Client: The target is the methylated-DNA-[protein]-cysteine S-methyltransferase DNA binding domain-containing protein from a SAR202 cluster bacterium.

Target sequence: MINCANKLPNTFEKIYAVVSSIPLGLVMTYSQVALYSGVTNPRLVGNALFKLNENNRNIPWQRVVNSRGRISDRSQEQMKNQKNLLESEGVCFDENDRIDLDIYGV

Starting nanobody, numbered sequentially: QVQLQESGGGLVQAGGSLRLSCVASGRIFDDTLMVWFRQAPGKERKFVAAIKGDKTDYAESVKGRFTISRDNAKNTVHLQMNSLKPEDTAVYYCHSADFFTGKSYWGKGTQVTVSS

This is the structural model for those sequences.
């Protein structure tokens, strides 16, 4: 028995796989991540991404935005960090802090 | 594998114009996101313009002066740069992202220098 416990499939692993597939310069909404992950509740996507620090995983969490093309409400520092990461990847925000999902969305 | 090659950079006086081209080897579809970035010496790479299908987007600092366009027959994206200013001096990079392959590609860049 070589790999008896190397990978434990769960809902979070499905979500992380989908998010990891988002290339630099593109974004998905929480609902899109849920759809591609086979998860019916988009809040579970938010939960999985919140837990990334505990998992010590290098997942491009910054590429997930809400359905209005906005960064989800959180601390000003966290929102600024996500915006800076996305801008460095070439994702542009308009004057209302919205991302044009027709251009940058999957 | 896709390779991107920029051309059209050079030295130009302020107020002048340049037209950059980014030619892709391999398949680029009309709905592939194509982006121009620029990087001035000692500074972070910054967004300039994007095109996907018929839709375009521009950094505020270049709106009205730069125009991004796509020639699908030649697998090429262009950046027409008019009314150039010294602060436009940078290496300009072409970038593409393809969701279906999960890959993104960068060109090697072309230098644009705008003298006063």
């Amino acid at each position: 028995m070589i790999n008896c416990a190397n990978k434990l499939p769960n809902t979070f692993e499905k979500i992380y796989a989908v998010v990891s597939s988002i290339p630099l310069g593109l974004v998905m909404t929480y609902s899109q991540v849920a759809l591609y992950s086979g998860v019916t509740n988009p809040r579970l996507v938010g939960n999985a991404l919140f837990k990334l620090n505990e998992n010590n995983r290098n997942i491009p969490w910054q590429r997930v935005v809400n359905s209005r093309g906005r960064i989800s409400d959180r601390s000003q520092e966290q929102m600024k960090n996500q915006k800076n990461l996305l801008e460095s990847e070439g994702v542009c925000f308009d004057e209302n802090d919205r991302i044009d999902l027709d251009i940058y969305g999957v | 594998q896709v390779q991107l090659q920029e051309s059209g950079g050079g030295l130009v006086q302020a107020g002048g114009s340049l037209r950059l081209s980014c030619v892709a080897s391999g398949r680029i579809f009309d709905d592939t996101l194509m982006v121009w970035f620029r990087q001035a010496p000692g500074k972070e790479r910054k967004f300039v313009a994007a095109i996907k299908g018929d839709k375009t987007d521009y950094a505020e600092s270049v709106k009205g002066r730069f125009t991004i366009s796509r020639d699908n027959a030649k697998n090429t994206v262009h950046l027409q740069m008019n009314s150039l200013k010294p602060e436009d001096t940078a290496v300009y990079y072409c970038h593409s992202a393809d969701f279906f392959t999960g890959k993104s590609y960068w060109g090697k860049g072309t230098q644009v220098t705008v003298s006063s």

Consultant: All structures and binding changes here are a computational model's predictions, not experimental observations.

Client: What does Gly102→Arg do in the binder's CDR3, where glycine grazes the target's Ser21 and Pro23?

Consultant: It is predicted to strengthen binding and becomes the running best. Arginine packs against Ser21 and hydrogen-bonds to it, so a side chain probably supplies contact that glycine cannot.

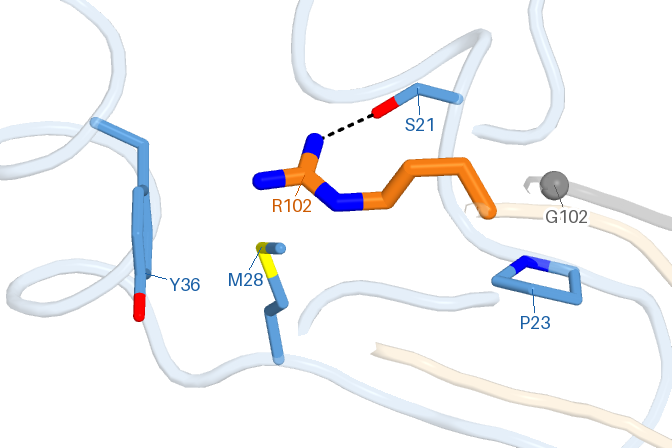
Gly102→Arg near target Ser21 and Pro23, with the old residue gray, the new one orange and the target blue. Each close-up shows one of several predicted models, with close polar atoms joined by dashes; the discussion ignores those that don't recur across predictions.

Client: The binder's Asp57, in CDR2, touches the target's Cys92 and hydrogen-bonds to its Tyr104. What about Asp57→Lys?

Consultant: The calculation favors it, and it joins Arg102 in the running best. Lysine forms a salt bridge with target Asp100 and lies against Ile103 and Tyr104, while binder Leu33 also reaches Tyr104. A long, positive side chain seems to suit this acidic neighborhood better than a short, negative one.

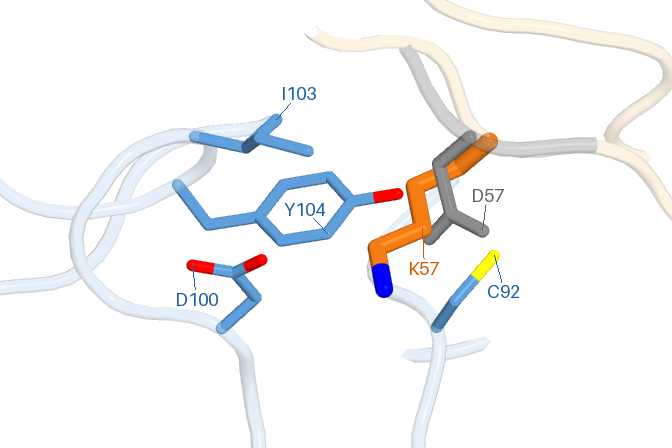
Asp57→Lys with target Asp100, Ile103 and Tyr104.

Client: And Lys57→Asn/Arg102→Thr, replacing the binder's partners for target Asp100 and Ser21?

Consultant: Predicted affinity is much lower. Asparagine makes no salt bridge and only brushes the target, threonine touches Ser21 without a hydrogen bond, and binder Trp106 loses target Leu24. The missing bridge is a plausible cause, but the substitutions share the result.

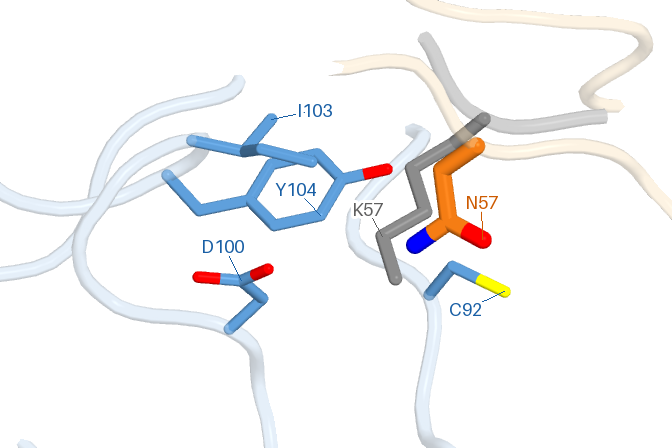
Lys57→Asn with target Cys92, Asp100, Ile103 and Tyr104.

Client: The binder's Lys52, in CDR2, rests on target Ile103 and hydrogen-bonds to the backbone of Ile103 and Gly105. How does Lys52→Leu fare?

Consultant: It is strongly disfavored by the calculation, and no reliable pose emerges. Leucine's side chain cannot donate hydrogen bonds, which probably leaves those backbone carbonyls without a partner.

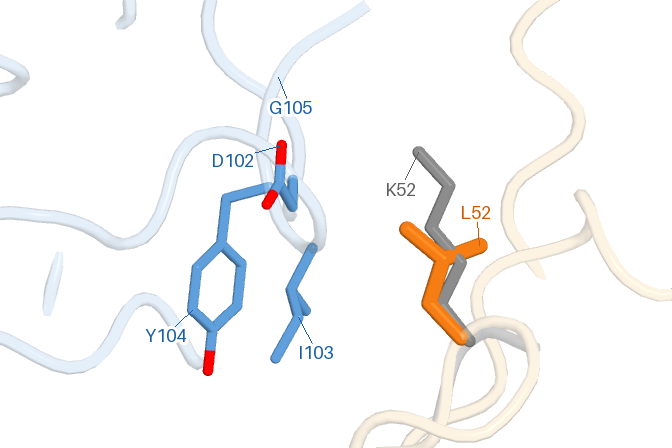
Lys52→Leu, overlaid on the earlier pose, near target Ile103 and Gly105.

Client: What about Phe99→Leu/Arg102→Ser? The binder's Phe99, in CDR3, sits against target Met28, Tyr36 and Val106, and Arg102 bonds to Ser21.

Consultant: This mutant is less likely to bind, by the model. Leucine retains only Val106, while serine still touches Ser21 and bonds to its backbone. Binder Lys52 and Ala97 gain contacts elsewhere. I suspect the hydrophobic patch needs the broad aromatic ring, though that substitution isn't isolated.

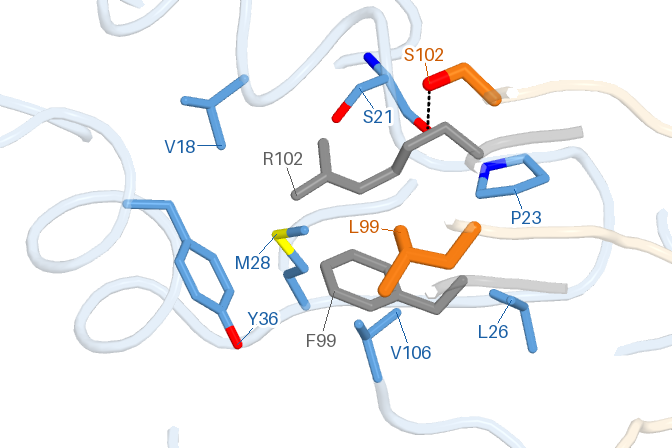
Phe99→Leu/Arg102→Ser with target Ser21, Met28, Tyr36 and Val106.

Client: The binder's Asp98, also in CDR3, hardly touches target Pro23 and Leu26. What does Asp98→Pro do?

Consultant: It is predicted to be very damaging. Proline just grazes Pro23, while binder Ala97 loses target Leu26 and binder Trp106 loses target Leu24. Proline's restricted backbone may reshape the loop and displace those residues.

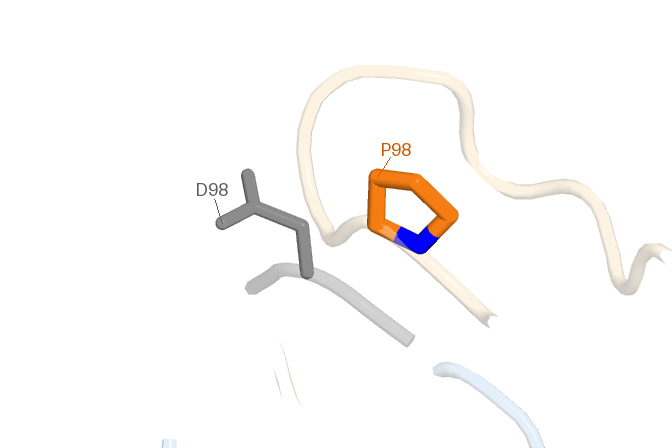
Asp98→Pro, with no target residue close enough to be drawn.

Client: And Ala50→Ile in the binder's CDR2, where alanine has only marginal contact with target Tyr104?

Consultant: Predicted affinity falls sharply. Isoleucine packs against target Gly90 and Tyr104, so the contacts alone don't explain the loss. Its branched bulk may crowd a space that fits alanine.

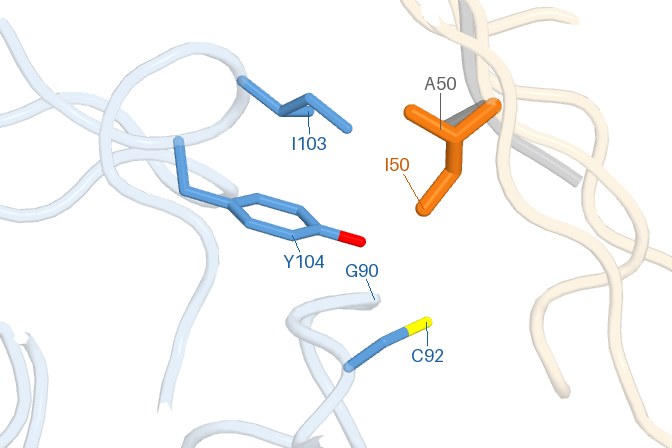
Ala50→Ile with target Gly90 and Tyr104.

Client: What about Arg102→Ala/Lys103→Ser? Binder Arg102 bonds to target Ser21, and binder Lys103 skims target Pro23.

Consultant: The pair is predicted to be tolerated, with about the same result as the running best, which stays. Alanine still packs on Ser21, serine skims Pro23, and binder Lys52 and Ala97 gain contacts. Arginine's hydrogen bond therefore looks dispensable, at least in this combination.

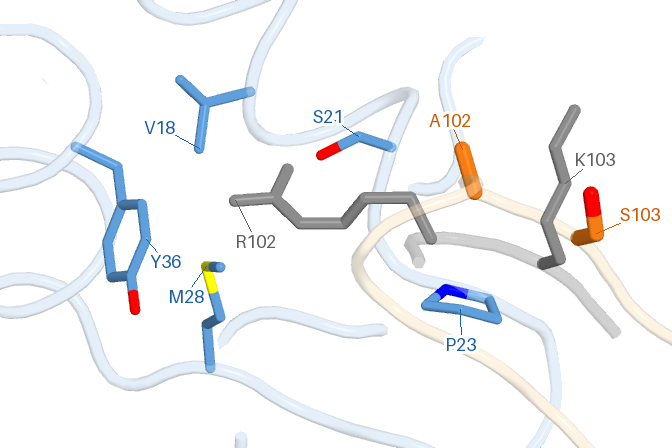
Arg102→Ala/Lys103→Ser near target Ser21 and Pro23.

Client: The binder's Ser104, in CDR3, lightly touches target Pro23 and Leu24. How does Ser104→Phe do?

Consultant: It is predicted to weaken binding greatly, and the model cannot place the binder confidently. Despite the hydrophobic neighbors, there may be too little room for a ring.

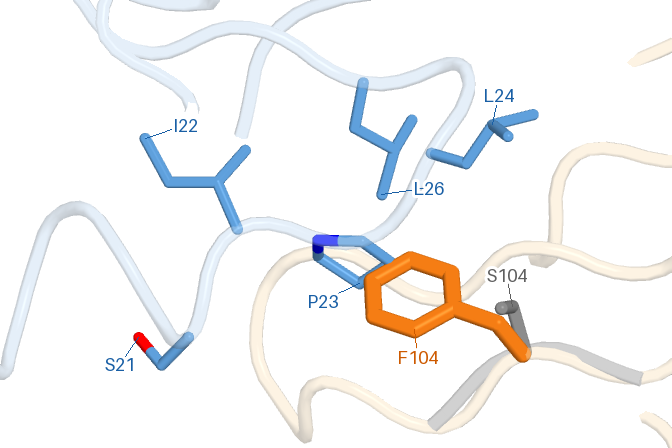
Ser104→Phe, overlaid on the earlier pose, near target Pro23 and Leu24.

Client: And Lys57→Met/His95→Val? Binder Lys57 pairs with target Asp100, and His95, in CDR3, rests on target Leu24.

Consultant: The mutant is far less likely to bind, by the model, and its pose is uncertain. Methionine offers length without charge, and valine may fall short of Leu24. Either or both could be responsible.

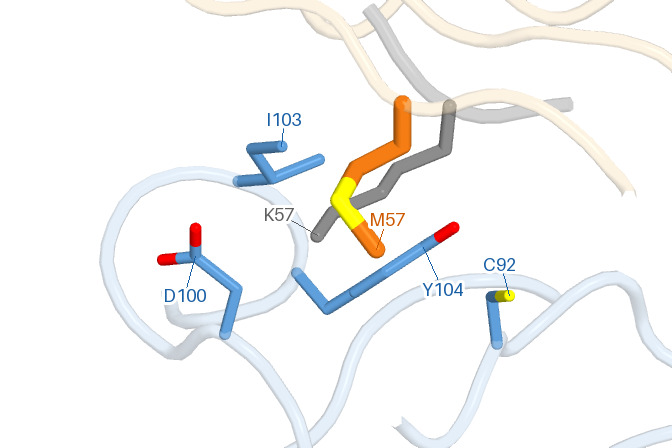
Lys57→Met with target Asp100, Ile103 and Tyr104.

Client: What about Lys57→Val alone, replacing the binder's contact with target Asp100, Ile103 and Tyr104?

Consultant: The calculation disfavors it. Valine packs against target Cys92 and Ile103 but cannot form a salt bridge. Hydrophobic contact apparently doesn't make up for lysine's charge and reach.

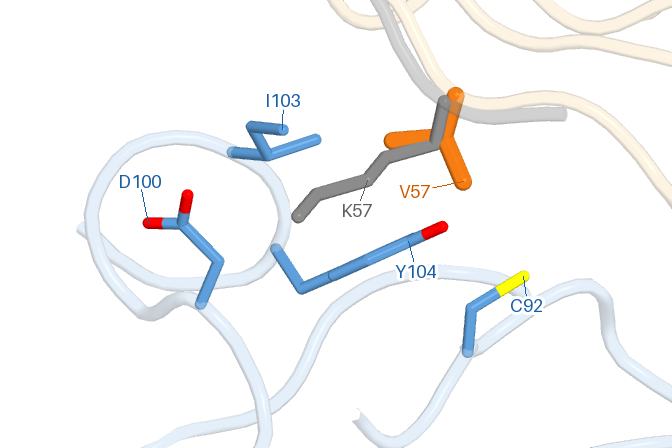
Lys57→Val with target Cys92, Asp100 and Ile103.

Client: The binder's Leu33, in CDR1, lies against target Leu26 and Tyr104. What does Leu33→Arg do?

Consultant: Predicted affinity is far lower. Arginine hydrogen-bonds to the backbone of target Gly25 and Gly90 and keeps Tyr104, but leaves Leu26. Binder Phe99 and Ala97 pick up contacts, yet the Lys57 salt bridge disappears, as do His95's contact with target Leu24 and Ala97's with Leu26. A long, charged residue in this hydrophobic spot seems to unsettle the wider interface.

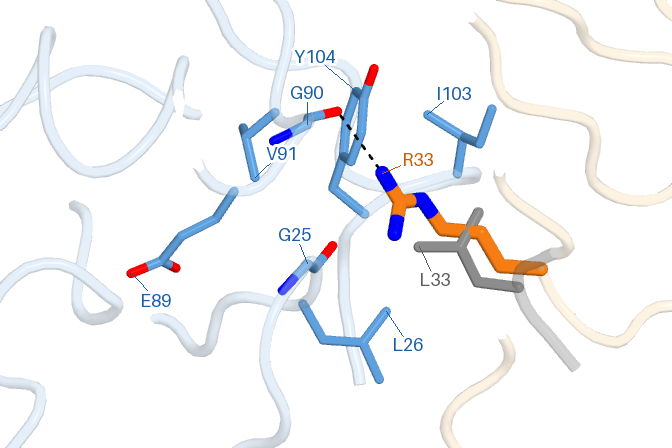
Leu33→Arg with target Gly25, Leu26, Gly90 and Tyr104.

Client: How about Lys52→Trp, at the binder position that bonds to the backbone of target Ile103 and Gly105?

Consultant: It is predicted to be highly damaging, with no dependable pose. A rigid indole probably cannot reach both carbonyls as lysine's flexible, charged tip does.

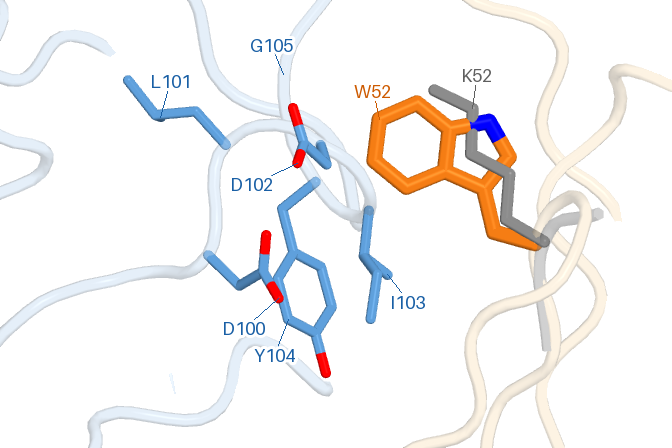
Lys52→Trp, overlaid on the earlier pose, near target Ile103 and Gly105.

Client: And Lys52→Pro/Ser104→Pro, changing that same backbone partner and the binder serine beside target Pro23 and Leu24?

Consultant: The calculation heavily disfavors the pair and finds no convincing placement. Proline cannot supply lysine's hydrogen bonds, and either proline could distort its loop.

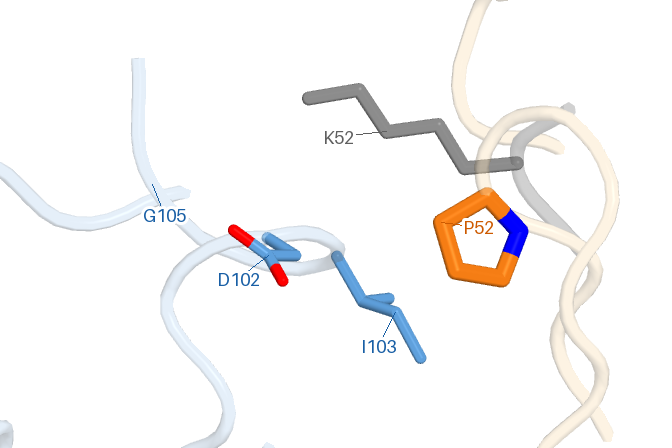
Lys52→Pro, overlaid on the earlier pose, near target Ile103 and Gly105.

Client: What does Arg102→Asp do to the binder, given that arginine packs on and bonds to target Ser21?

Consultant: It is predicted to weaken binding. Aspartate keeps the packing but not the hydrogen bond, and binder Phe99 gains target Pro23. Since the alanine-containing mutant is tolerated without that bond, the negative charge may be the problem.

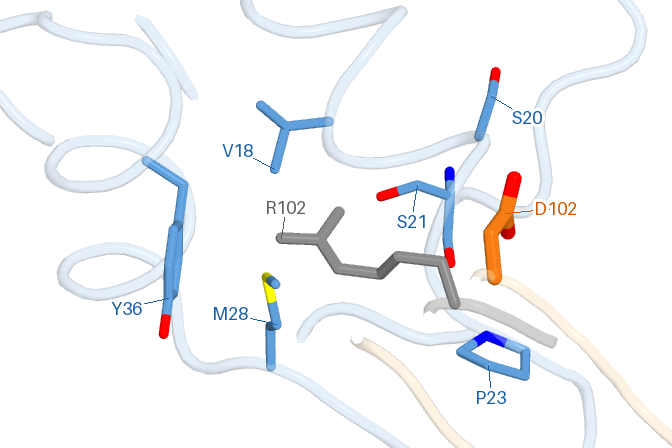
Arg102→Asp with target Ser21 and Pro23.

Client: What about Lys55→Val/Ala97→His? Binder Lys55, in CDR2, touches target Ile103 and forms a salt bridge with target Asp102, while Ala97, in CDR3, rests on target Leu26.

Consultant: Predicted affinity drops steeply, and the pose is unresolved. Valine cannot pair with aspartate, and histidine may crowd Leu26, but their effects can't be separated.

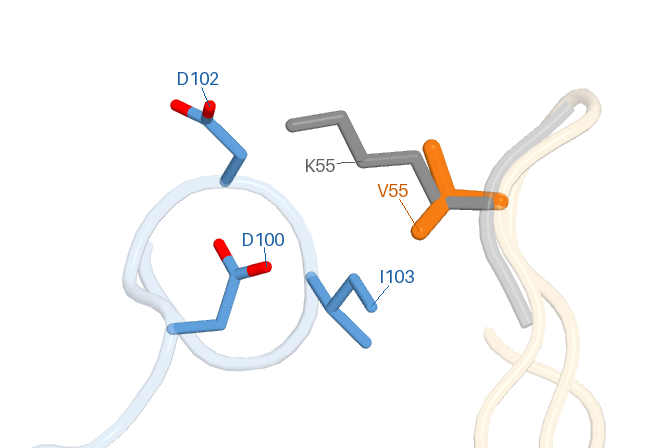
Lys55→Val, overlaid on the earlier pose, near target Asp102 and Ile103.

Client: And Thr56→Arg/Ser104→Leu? Binder Thr56, in CDR2, grazes target Ile103, and Ser104 grazes target Pro23 and Leu24.

Consultant: This one is much less likely to bind, by the model, and has no trustworthy pose. Leucine may pose the same problem as phenylalanine at binder position 104, though arginine could also contribute.

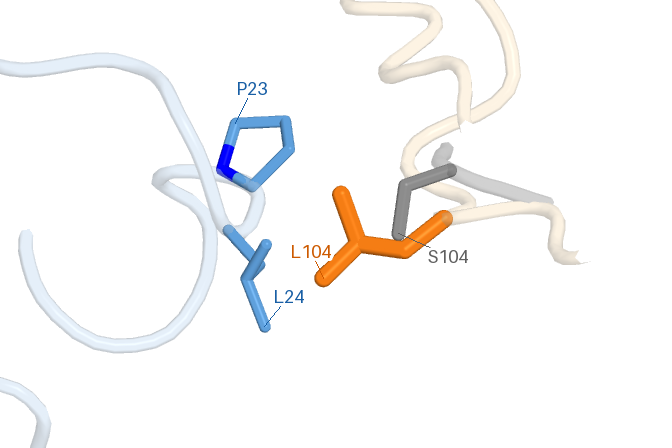
Ser104→Leu, overlaid on the earlier pose, near target Pro23 and Leu24.

Client: How does Lys55→Gln fare alone, at the binder's contact with target Asp102 and Ile103?

Consultant: It is disfavored by the calculation. Glutamine keeps Ile103 but loses the salt bridge, and a new bond from binder Lys52 to the backbone of target Asp102 doesn't compensate. That suggests the positive charge matters.

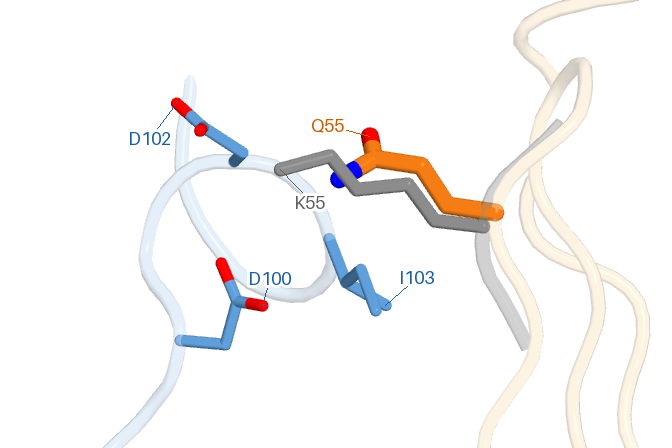
Lys55→Gln with target Asp102 and Ile103.

Client: What about Lys52→Arg/Ser104→Asp? Binder Lys52 bonds to the backbone of target Ile103 and Gly105, and Ser104 brushes target Pro23 and Leu24.

Consultant: The pair is predicted to be advantageous, and both enter the running best. Arginine preserves both backbone bonds and the Ile103 packing, as suits a long, positive donor. Aspartate, small and polar like serine, stays in light contact. Binder Lys57 loses target Tyr104, so the contacts don't explain the gain, and neither substitution can be credited alone.

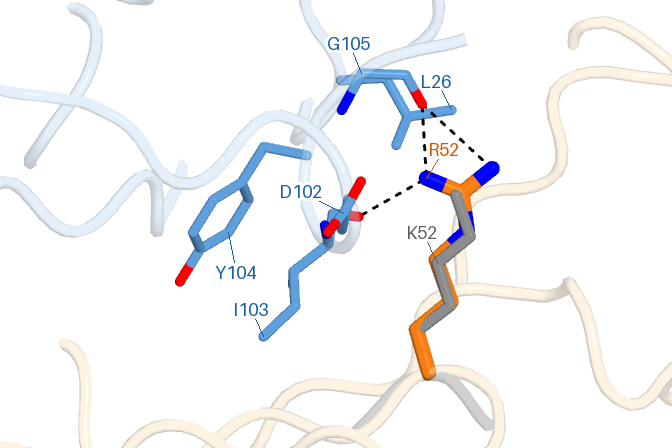
Lys52→Arg with target Ile103 and Gly105.

Client: Which design is best overall?

Consultant: The one carrying Lys52→Arg/Asp57→Lys/Gly102→Arg/Ser104→Asp. Its predicted affinity is much higher than the starting nanobody's, and its interface is modelled with confidence.

Final sequence: QVQLQESGGGLVQAGGSLRLSCVASGRIFDDTLMVWFRQAPGKERKFVAAIRGDKTKYAESVKGRFTISRDNAKNTVHLQMNSLKPEDTAVYYCHSADFFTRKDYWGKGTQVTVSS

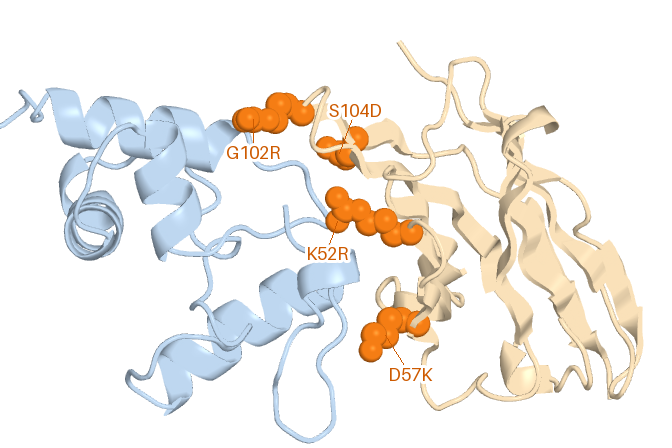
The final complex, with the target pale blue, the binder pale orange and side chains that differ from the start as orange spheres.

Client: What does this target want from a binder?

Consultant: The predictions favor long, positive side chains in CDR2: arginine or lysine at 52 for the backbone of target Ile103 and Gly105, and lysines at 55 and 57 for target Asp102 and Asp100.

They also favor keeping the binder's packing: Leu33 on target Leu26 and Tyr104, His95 on Leu24, Ala97 on Leu26, and Phe99 on Met28, Tyr36 and Val106, though the evidence for 95, 97 and 99 comes from paired substitutions. Framework Phe37 and Phe47 cover the target around Gly90 but are never varied. At binder position 102, a non-acidic side chain against target Ser21 appears suitable.

In the binder, the predictions argue against removing the CDR2 positive charges, and against arginine at 33, extra bulk at 50, proline at 98 and large hydrophobic residues at 104.